Interviewer: What is the target, and where does the binder sit?

Designer: It is the UPF0235 protein DMENIID0002_01370. A nanobody is modelled against its strands and neighbouring loops, covering a hydrophobic patch with a polar rim. All structures and effects on binding here are a prediction model's judgments, not measurements.

Interviewer: The target sequence is: MQYMSKIFNYNPNKKLAIIALKVKANAKTNKIGEFVIINNQYHLKLSIKAVPKDGKANDAIVNFLSKEWKICKNNFEIILGHTNILKLLAIKNIELDYLNLHLKHYIHKIEV

The starting nanobody is: EVQLVESGGGLVQAGGSLRLFCAASGFTDIPEVMAWLRQAPGKRREWVAMILGPLWFIYADSVKDRFTISRDNAKNTVSLQMNSLKPEDTAIYFCAALEYDIERTGSWITHWGQGTQVTVSS

A model of the two together, with the target as the first chain:
Amino acid sequence: MQYMSKIFNYNPNKKLAIIALKVKANAKTNKIGEFVIINNQYHLKLSIKAVPKDGKANDAIVNFLSKEWKICKNNFEIILGHTNILKLLAIKNIELDYLNLHLKHYIHKIEV
Amino acid sequence: EVQLVESGGGLVQAGGSLRLFCAASGFTDIPEVMAWLRQAPGKRREWVAMILGPLWFIYADSVKDRFTISRDNAKNTVSLQMNSLKPEDTAIYFCAALEYDIERTGSWITHWGQGTQVTVSS
Repeated sequence: MQYMSKIFNYNPNKKLAIIALKVKANAKTNKIGEFVIINNQYHLKLSIKAVPKDGKANDAIVNFLSKEWKICKNNFEIILGHTNILKLLAIKNIELDYLNLHLKHYIHKIEV
Repeated sequence: EVQLVESGGGLVQAGGSLRLFCAASGFTDIPEVMAWLRQAPGKRREWVAMILGPLWFIYADSVKDRFTISRDNAKNTVSLQMNSLKPEDTAIYFCAALEYDIERTGSWITHWGQGTQVTVSS
């Protein structure tokens, strides 16, 4: 649990997660990569087919992650970095254990 | 109500340093994100640095290793230390607070300061 706080921020009182993303738009496929360290903070790498125009890539991110993690689209919000490859993604109404079930597969050589 | 007031902007030579301050008041709880953003002439506002609690510091690529964001919870202030300044860093710098208001609206609220001008001469 403590090392997961290095990977994303979770507020149990608000049931709110915040994940830093590094997004590659205009990719050949939609793909969730692994967490990488940028400026001593973990970012989840994400490839999105959508063009890198404002709104289209952000909508595609939410749609893709909603389907992949089976979380309602309305629980997602990009709260900062709307026009930047580095973004903050908020997930509301989320249980930590549920989110960890999905995110643990993206951790490369952090826990093992 | 919530207020964010920036200070510390000014004119500085390239290679110089400057420290910005953001005084926050009127918050009931600590906001989830405190951030610095900037807007250069003719450009869209872009984020520069942000902080989630005392341990999470995230920087735009263009400022990494040169800028440092920090928070003083006792004084309710956030600061941005800017070193090795370049003319490209010239912009109006804004403090922002992003609050998830679960109790009243169930929505995110963004609070903005008025901005402080930073000018870096060559």

Numbering runs sequentially along each chain, without an antibody scheme. What happens with isoleucine in place of the binder's Phe57 and tyrosine in place of Trp108?

Designer: By the model, this variant is more likely to bind, so it becomes the reference, the design that further changes build on and are compared with. In CDR3, Tyr108 keeps the packing against target Leu16, Glu77, Ile79 and Ala90 and adds a backbone hydrogen bond to Glu77. Position 57 in CDR2 stays peripheral, and binder Glu32 loses its packing. Neither change can be credited alone.

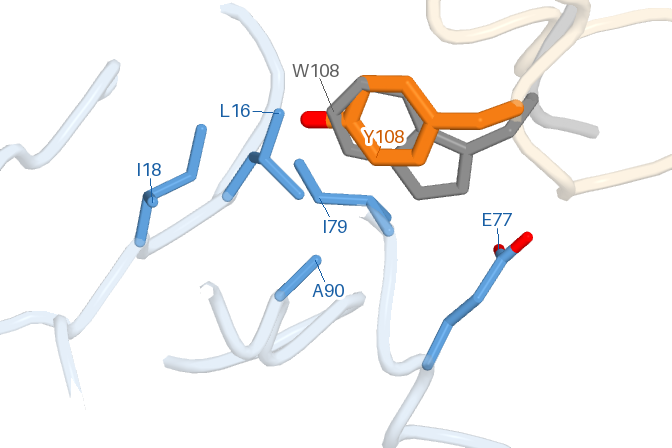
Tyrosine in place of Trp108 near target Leu16, Glu77 and Ile79, with the old side chain gray, the new orange and target residues blue. Dashes in these pictures mark polar contacts in a single prediction; the discussion ignores those that don't recur across predictions.

Interviewer: What about tryptophan in place of Ser107 and lysine in place of Tyr108?

Designer: Binding is predicted to be far less likely. The model cannot place this variant reliably, so its contacts are unknown. Lysine may bring charge into the hydrophobic spot Tyr108 filled, or tryptophan may crowd the rim.

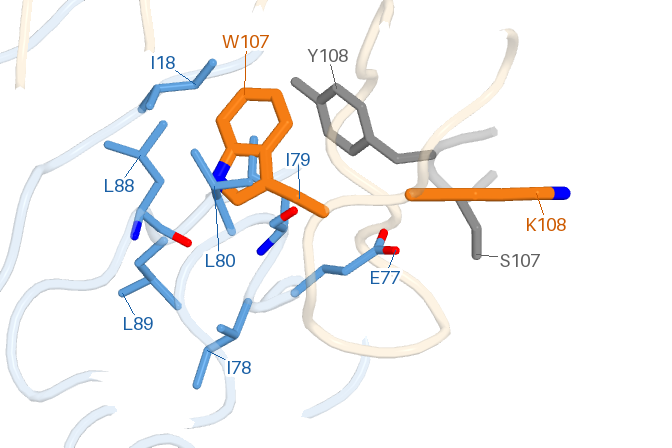
Trp107 and Lys108 laid onto the reference pose, near target Glu77, Ile79 and Leu80.

Interviewer: And tryptophan in place of Tyr59, with arginine in place of Tyr100?

Designer: This too is far less likely to bind, by the model, and has no dependable pose. In the reference, Tyr59 meets target Asn39, while Tyr100 lies against target Lys14, Leu16 and Lys92. Those lysines might repel arginine, though Trp59 could also contribute.

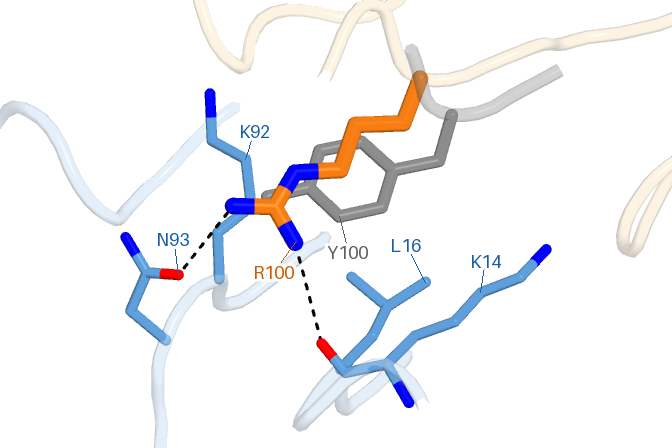
Arginine in place of Tyr100, near target Lys14, Leu16 and Lys92.

Interviewer: How does arginine in place of Trp56 fare?

Designer: The predicted chance of binding is about the same, so the reference stays. Trp56 in CDR2 rests on a patch including target Phe8, Ile18, Ala20 and Leu88. Arginine instead hydrogen-bonds to target Asn9, Gln41 and the Tyr42 backbone, perhaps offsetting the lost packing.

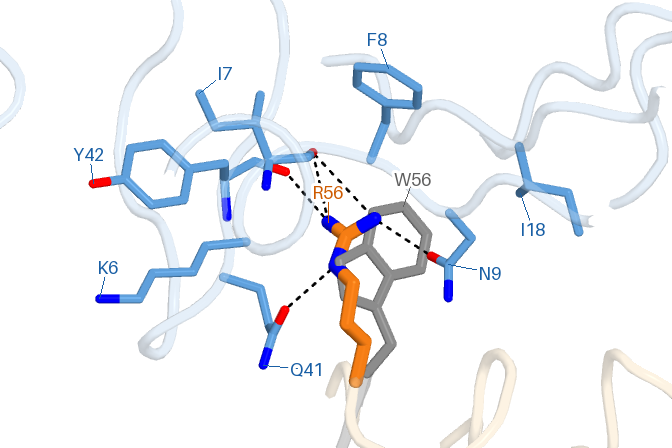
Arginine in place of Trp56, near target Phe8, Asn9 and Gln41.

Interviewer: Phenylalanine in place of Tyr108?

Designer: The model finds it more likely to bind, and it becomes the reference. The residue keeps the same contacts, suggesting that this largely nonpolar spot prefers a ring without a hydroxyl. Binder Glu32 also regains target Leu16, and binder Asp61 hydrogen-bonds to target Asn39.

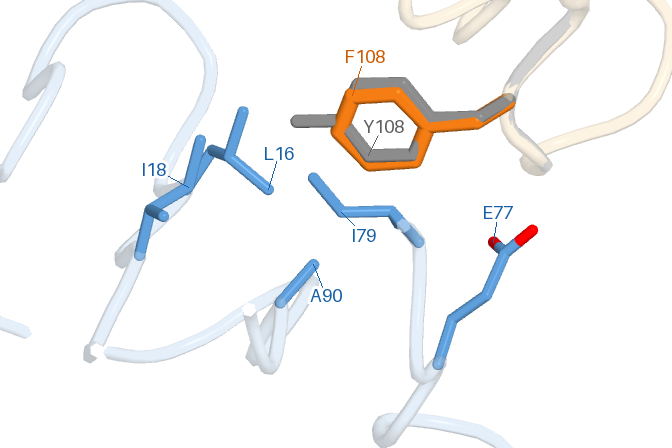
Phenylalanine in place of Tyr108, near target Leu16, Ile79 and Ala90.

Interviewer: What of phenylalanine in place of Leu52, with tyrosine in place of Phe108?

Designer: That pair is far less likely to bind in the prediction, with no reliable placement. Tyr108 was compatible with a defined pose before, so suspicion falls on Phe52, which may be too bulky where leucine fits against target Asn9 and Ile18.

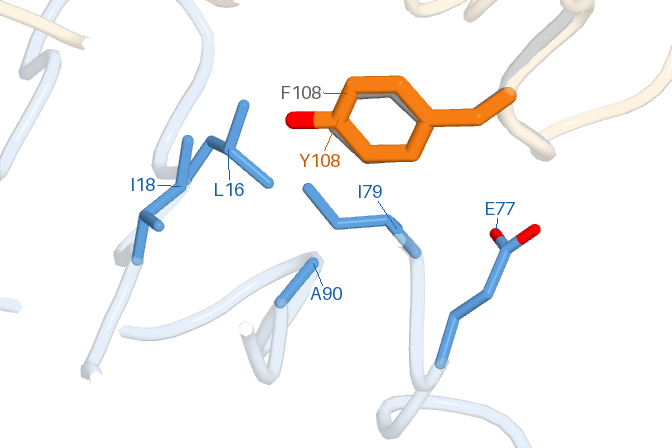
Tyrosine in place of Phe108, near target Leu16, Ile79 and Ala90.

Interviewer: Threonine in place of Leu55 and methionine in place of Phe108?

Designer: Less likely to bind, by the model. Position 55 only grazes target Gln41 either way, and methionine keeps the ring's partners, so the contacts don't explain the drop. A flexible chain may fill the space less well.

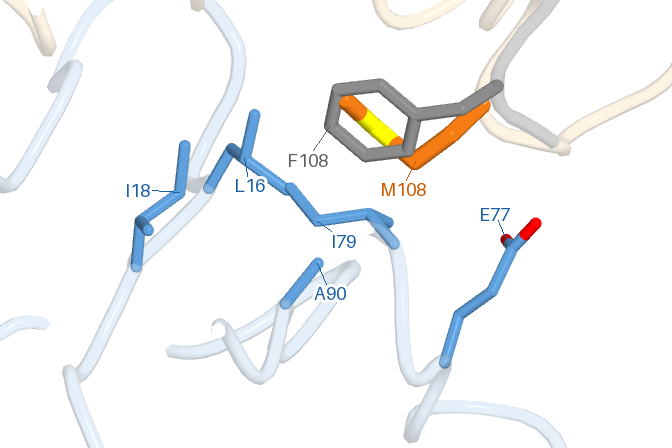
Methionine in place of Phe108, near target Leu16, Glu77 and Ile79.

Interviewer: What follows from phenylalanine in place of Glu32 and valine in place of Leu98?

Designer: The modelled likelihood of binding falls sharply. In CDR1, Phe32 lies against target Leu16 and Ile18 but forfeits the salt bridge to target Lys14. The shorter Val98 loses target Leu80 and hardly reaches Ile79. Either loss could matter.

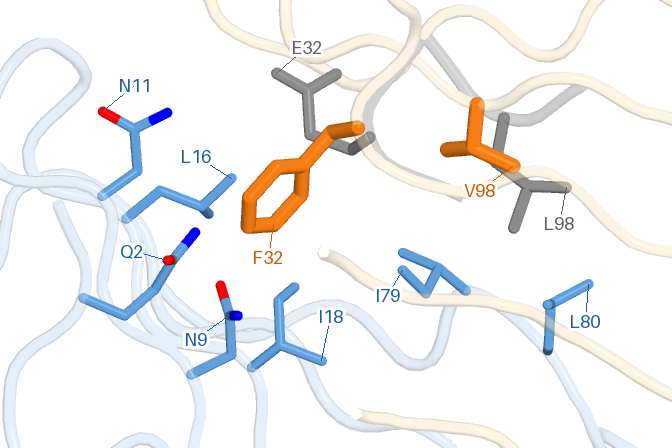
Phe32 and Val98 replacing glutamate and leucine, near target Leu16, Ile18, Ile79 and Leu80.

Interviewer: And phenylalanine in place of Trp56, with arginine in place of Ser107?

Designer: This variant is predicted more likely to bind, and both changes enter the reference. In the preceding reference, Trp56 lies along target residues 7 to 9 and Gln41. Phe56 gives up target Ile7 but adds Ile18, Ile19, Ala20 and Leu88, perhaps a snugger hydrophobic fit. Arg107, like serine, makes only glancing contact, while binder Asp29 gains a salt bridge to target Lys14. The two contributions cannot be separated.

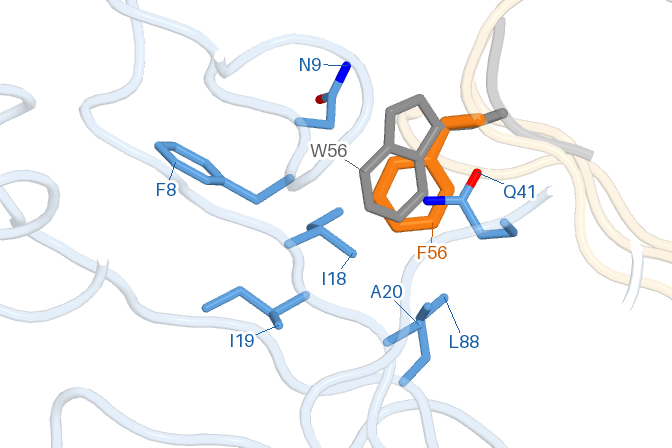
Phenylalanine in place of Trp56, near target Phe8, Ile18, Ala20 and Leu88.

Interviewer: Aspartate in place of Glu32?

Designer: It is about as likely to bind, by the model, and isn't kept. The shorter acid retains the salt bridge to target Lys14, although its contact with target Leu16 and binder Asp29's bridge disappear. Charge seems more important here than length.

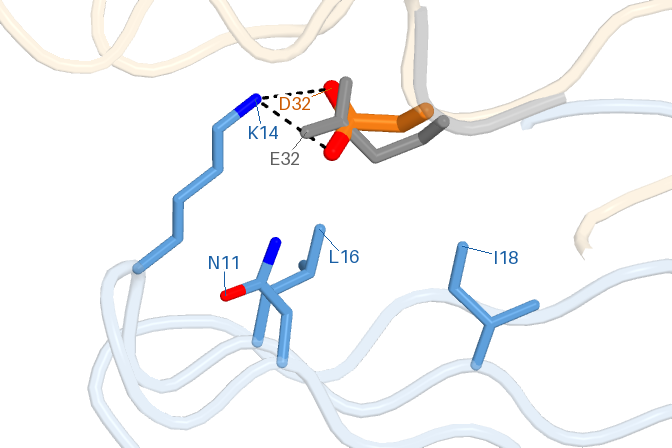
Aspartate in place of Glu32, near target Lys14 and Leu16.

Interviewer: How about aspartate in place of Gly106 and tryptophan in place of Arg107?

Designer: The model rates binding far less likely and finds no trustworthy pose. Gly106 makes a backbone hydrogen bond to target Lys92, which aspartate might disturb. However, both variants carrying Trp107 lose their pose, making that bulky ring a suspect.

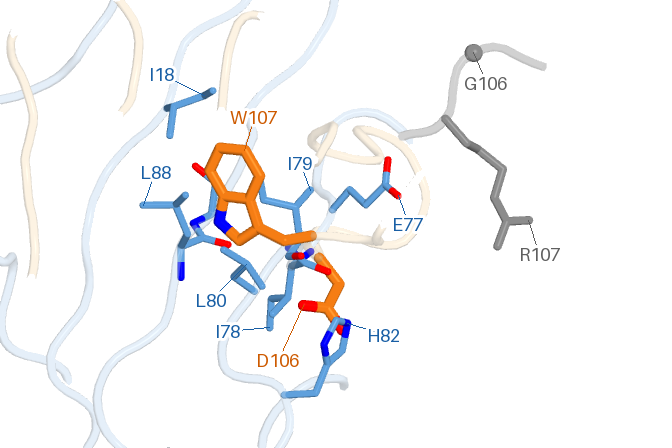
Asp106 and Trp107 laid onto the reference pose, near target Glu77, Ile79 and Leu80.

Interviewer: Arginine in place of Gly106, with methionine in place of Phe108?

Designer: Binding becomes less likely in the prediction. Arg106 preserves the backbone bond to target Lys92, but Met108 loses target Leu16 and Ala90. Both methionine variants fall behind, which suggests a preference for the ring without isolating it.

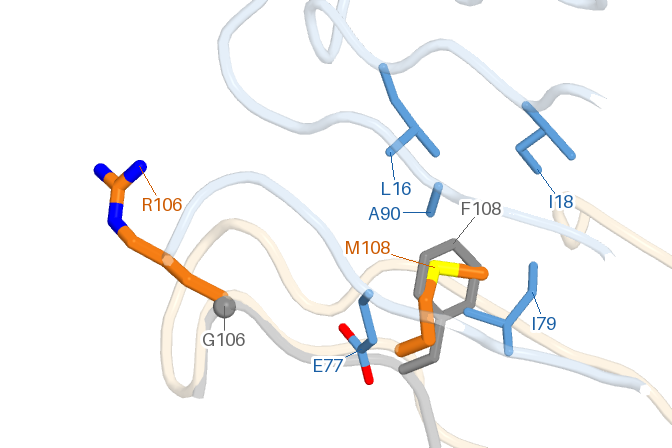
Arg106 and Met108 replacing glycine and phenylalanine, with target Leu16, Ile79 and Ala90.

Interviewer: What about glutamine in place of Leu55 and histidine in place of Arg107?

Designer: The computed chance of binding hardly moves, and the reference stands. His107 gains packing on target Glu77 and a hydrogen bond to Lys92. Meanwhile, Gln55 loosens the contact with target Lys6, and binder Asp29 loses its salt bridge. These effects may cancel.

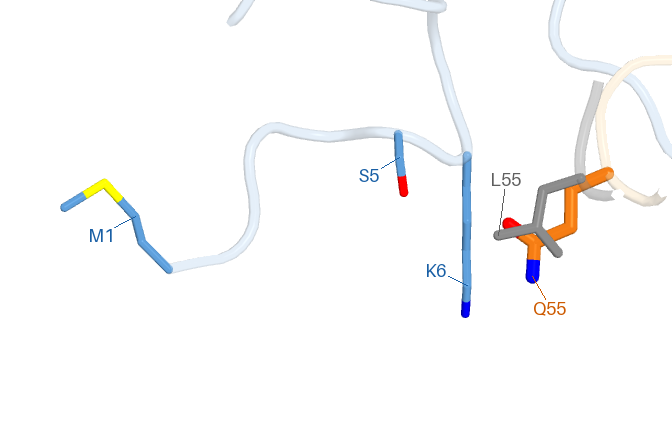
Glutamine in place of Leu55, near target Ser5 and Lys6.

Interviewer: Aspartate in place of Glu32, together with threonine in place of Leu52?

Designer: The model calls it about equally likely to bind, so neither is carried forward. Asp32 still pairs with target Lys14, and Thr52 meets target Asn9 and Ile18 as leucine does.

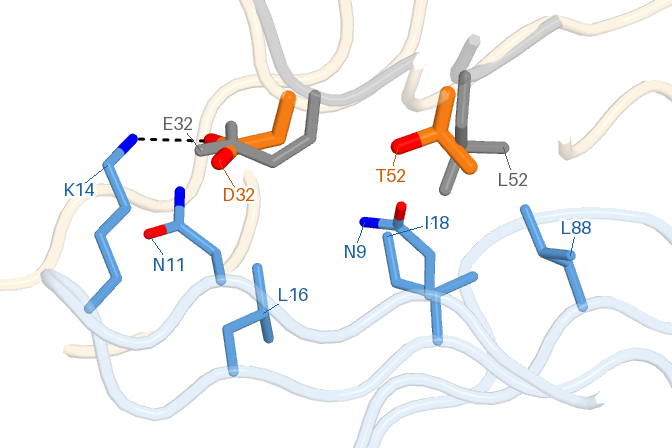
Asp32 and Thr52 replacing glutamate and leucine, near target Asn9, Lys14 and Ile18.

Interviewer: And alanine in place of Leu52, with serine in place of Ile57?

Designer: Binding is predicted to be about as likely, leaving the reference unchanged. Ala52 loses target Ile18 but keeps Asn9. Position 57 bonds to target Gln41 through its backbone, which may explain why serine serves.

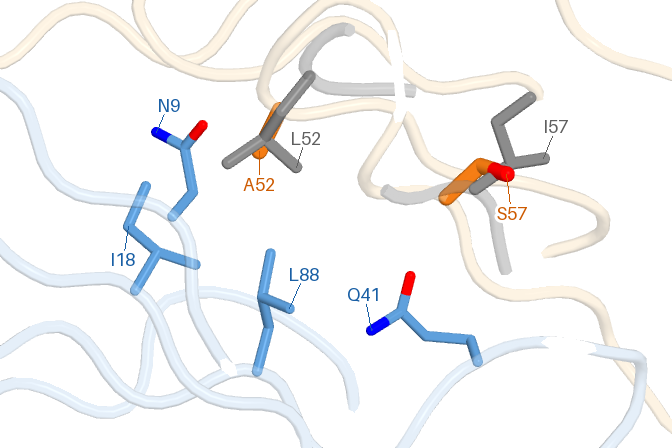
Ala52 and Ser57 replacing leucine and isoleucine, near target Asn9, Ile18 and Gln41.

Interviewer: Serine in place of Leu52 and asparagine in place of Ile57?

Designer: By the model, it is no more or less likely to bind, and the reference holds. Ser52 trades packing for a hydrogen bond to target Asn9, while Asn57 maintains the backbone bond to target Gln41.

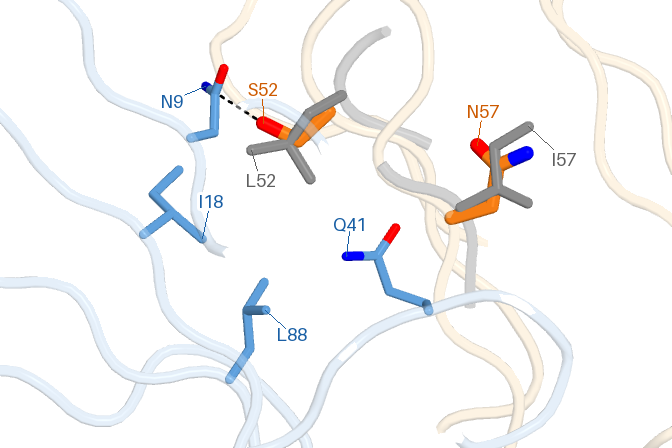
Ser52 and Asn57 replacing leucine and isoleucine, near target Asn9, Ile18 and Gln41.

Interviewer: What about asparagine in place of Gly53 and phenylalanine in place of Leu55?

Designer: The model judges this more likely to bind, making it the reference. Asn53 brushes target Asn9, where glycine had no steady contact. Phe55 only skims target Lys6 and Gln41, whereas leucine packed against Lys6. Such light contacts don't explain the gain.

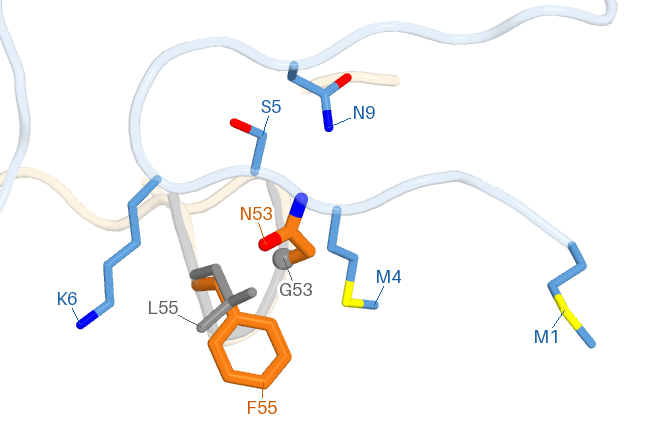
Asn53 and Phe55 replacing glycine and leucine, near target Ser5, Lys6 and Asn9.

Interviewer: Which design comes out best overall?

Designer: That one, which is predicted far more likely to bind than the start. It carries Asn53, Phe55, Phe56, Ile57, Arg107 and Phe108, with Arg107 now forming a salt bridge to target Glu77.

Its sequence is: EVQLVESGGGLVQAGGSLRLFCAASGFTDIPEVMAWLRQAPGKRREWVAMILNPFFIIYADSVKDRFTISRDNAKNTVSLQMNSLKPEDTAIYFCAALEYDIERTGRFITHWGQGTQVTVSS

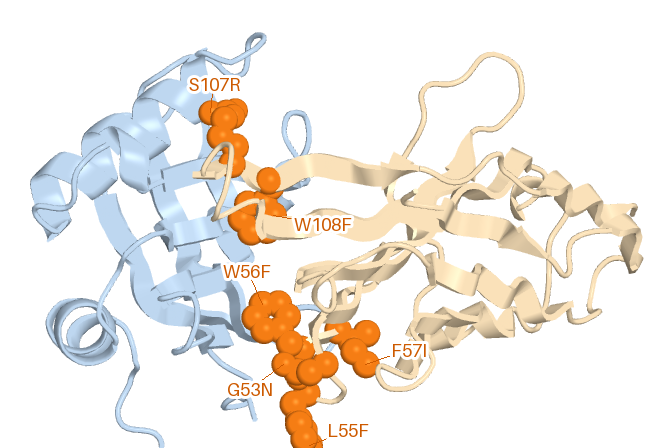
The final complex, with the target pale blue, the binder pale orange and side chains that differ from the start as orange spheres.

Interviewer: So what does this target want from a binder?

Designer: The predictions favor hydrophobic coverage of the strands: binder Phe108 against target Leu16, Ile79 and Ala90, Phe56 against target Phe8, Ile18 and Leu88, and Met50 and Leu98 around target Leu80. At the rim, they favor an acid at binder position 32 facing target Lys14, Tyr100 against target Lys14 and Lys92, and backbone bonds from binder positions 59 and 106 to target Asn39 and Lys92.

Binder positions 52 and 57 tolerate small or polar residues. The changes to avoid, inferred from paired variants, are large rings at 52, tryptophan at 107, positive charge at 100 or 108, methionine at 108, and losing the acid at 32 while shortening Leu98.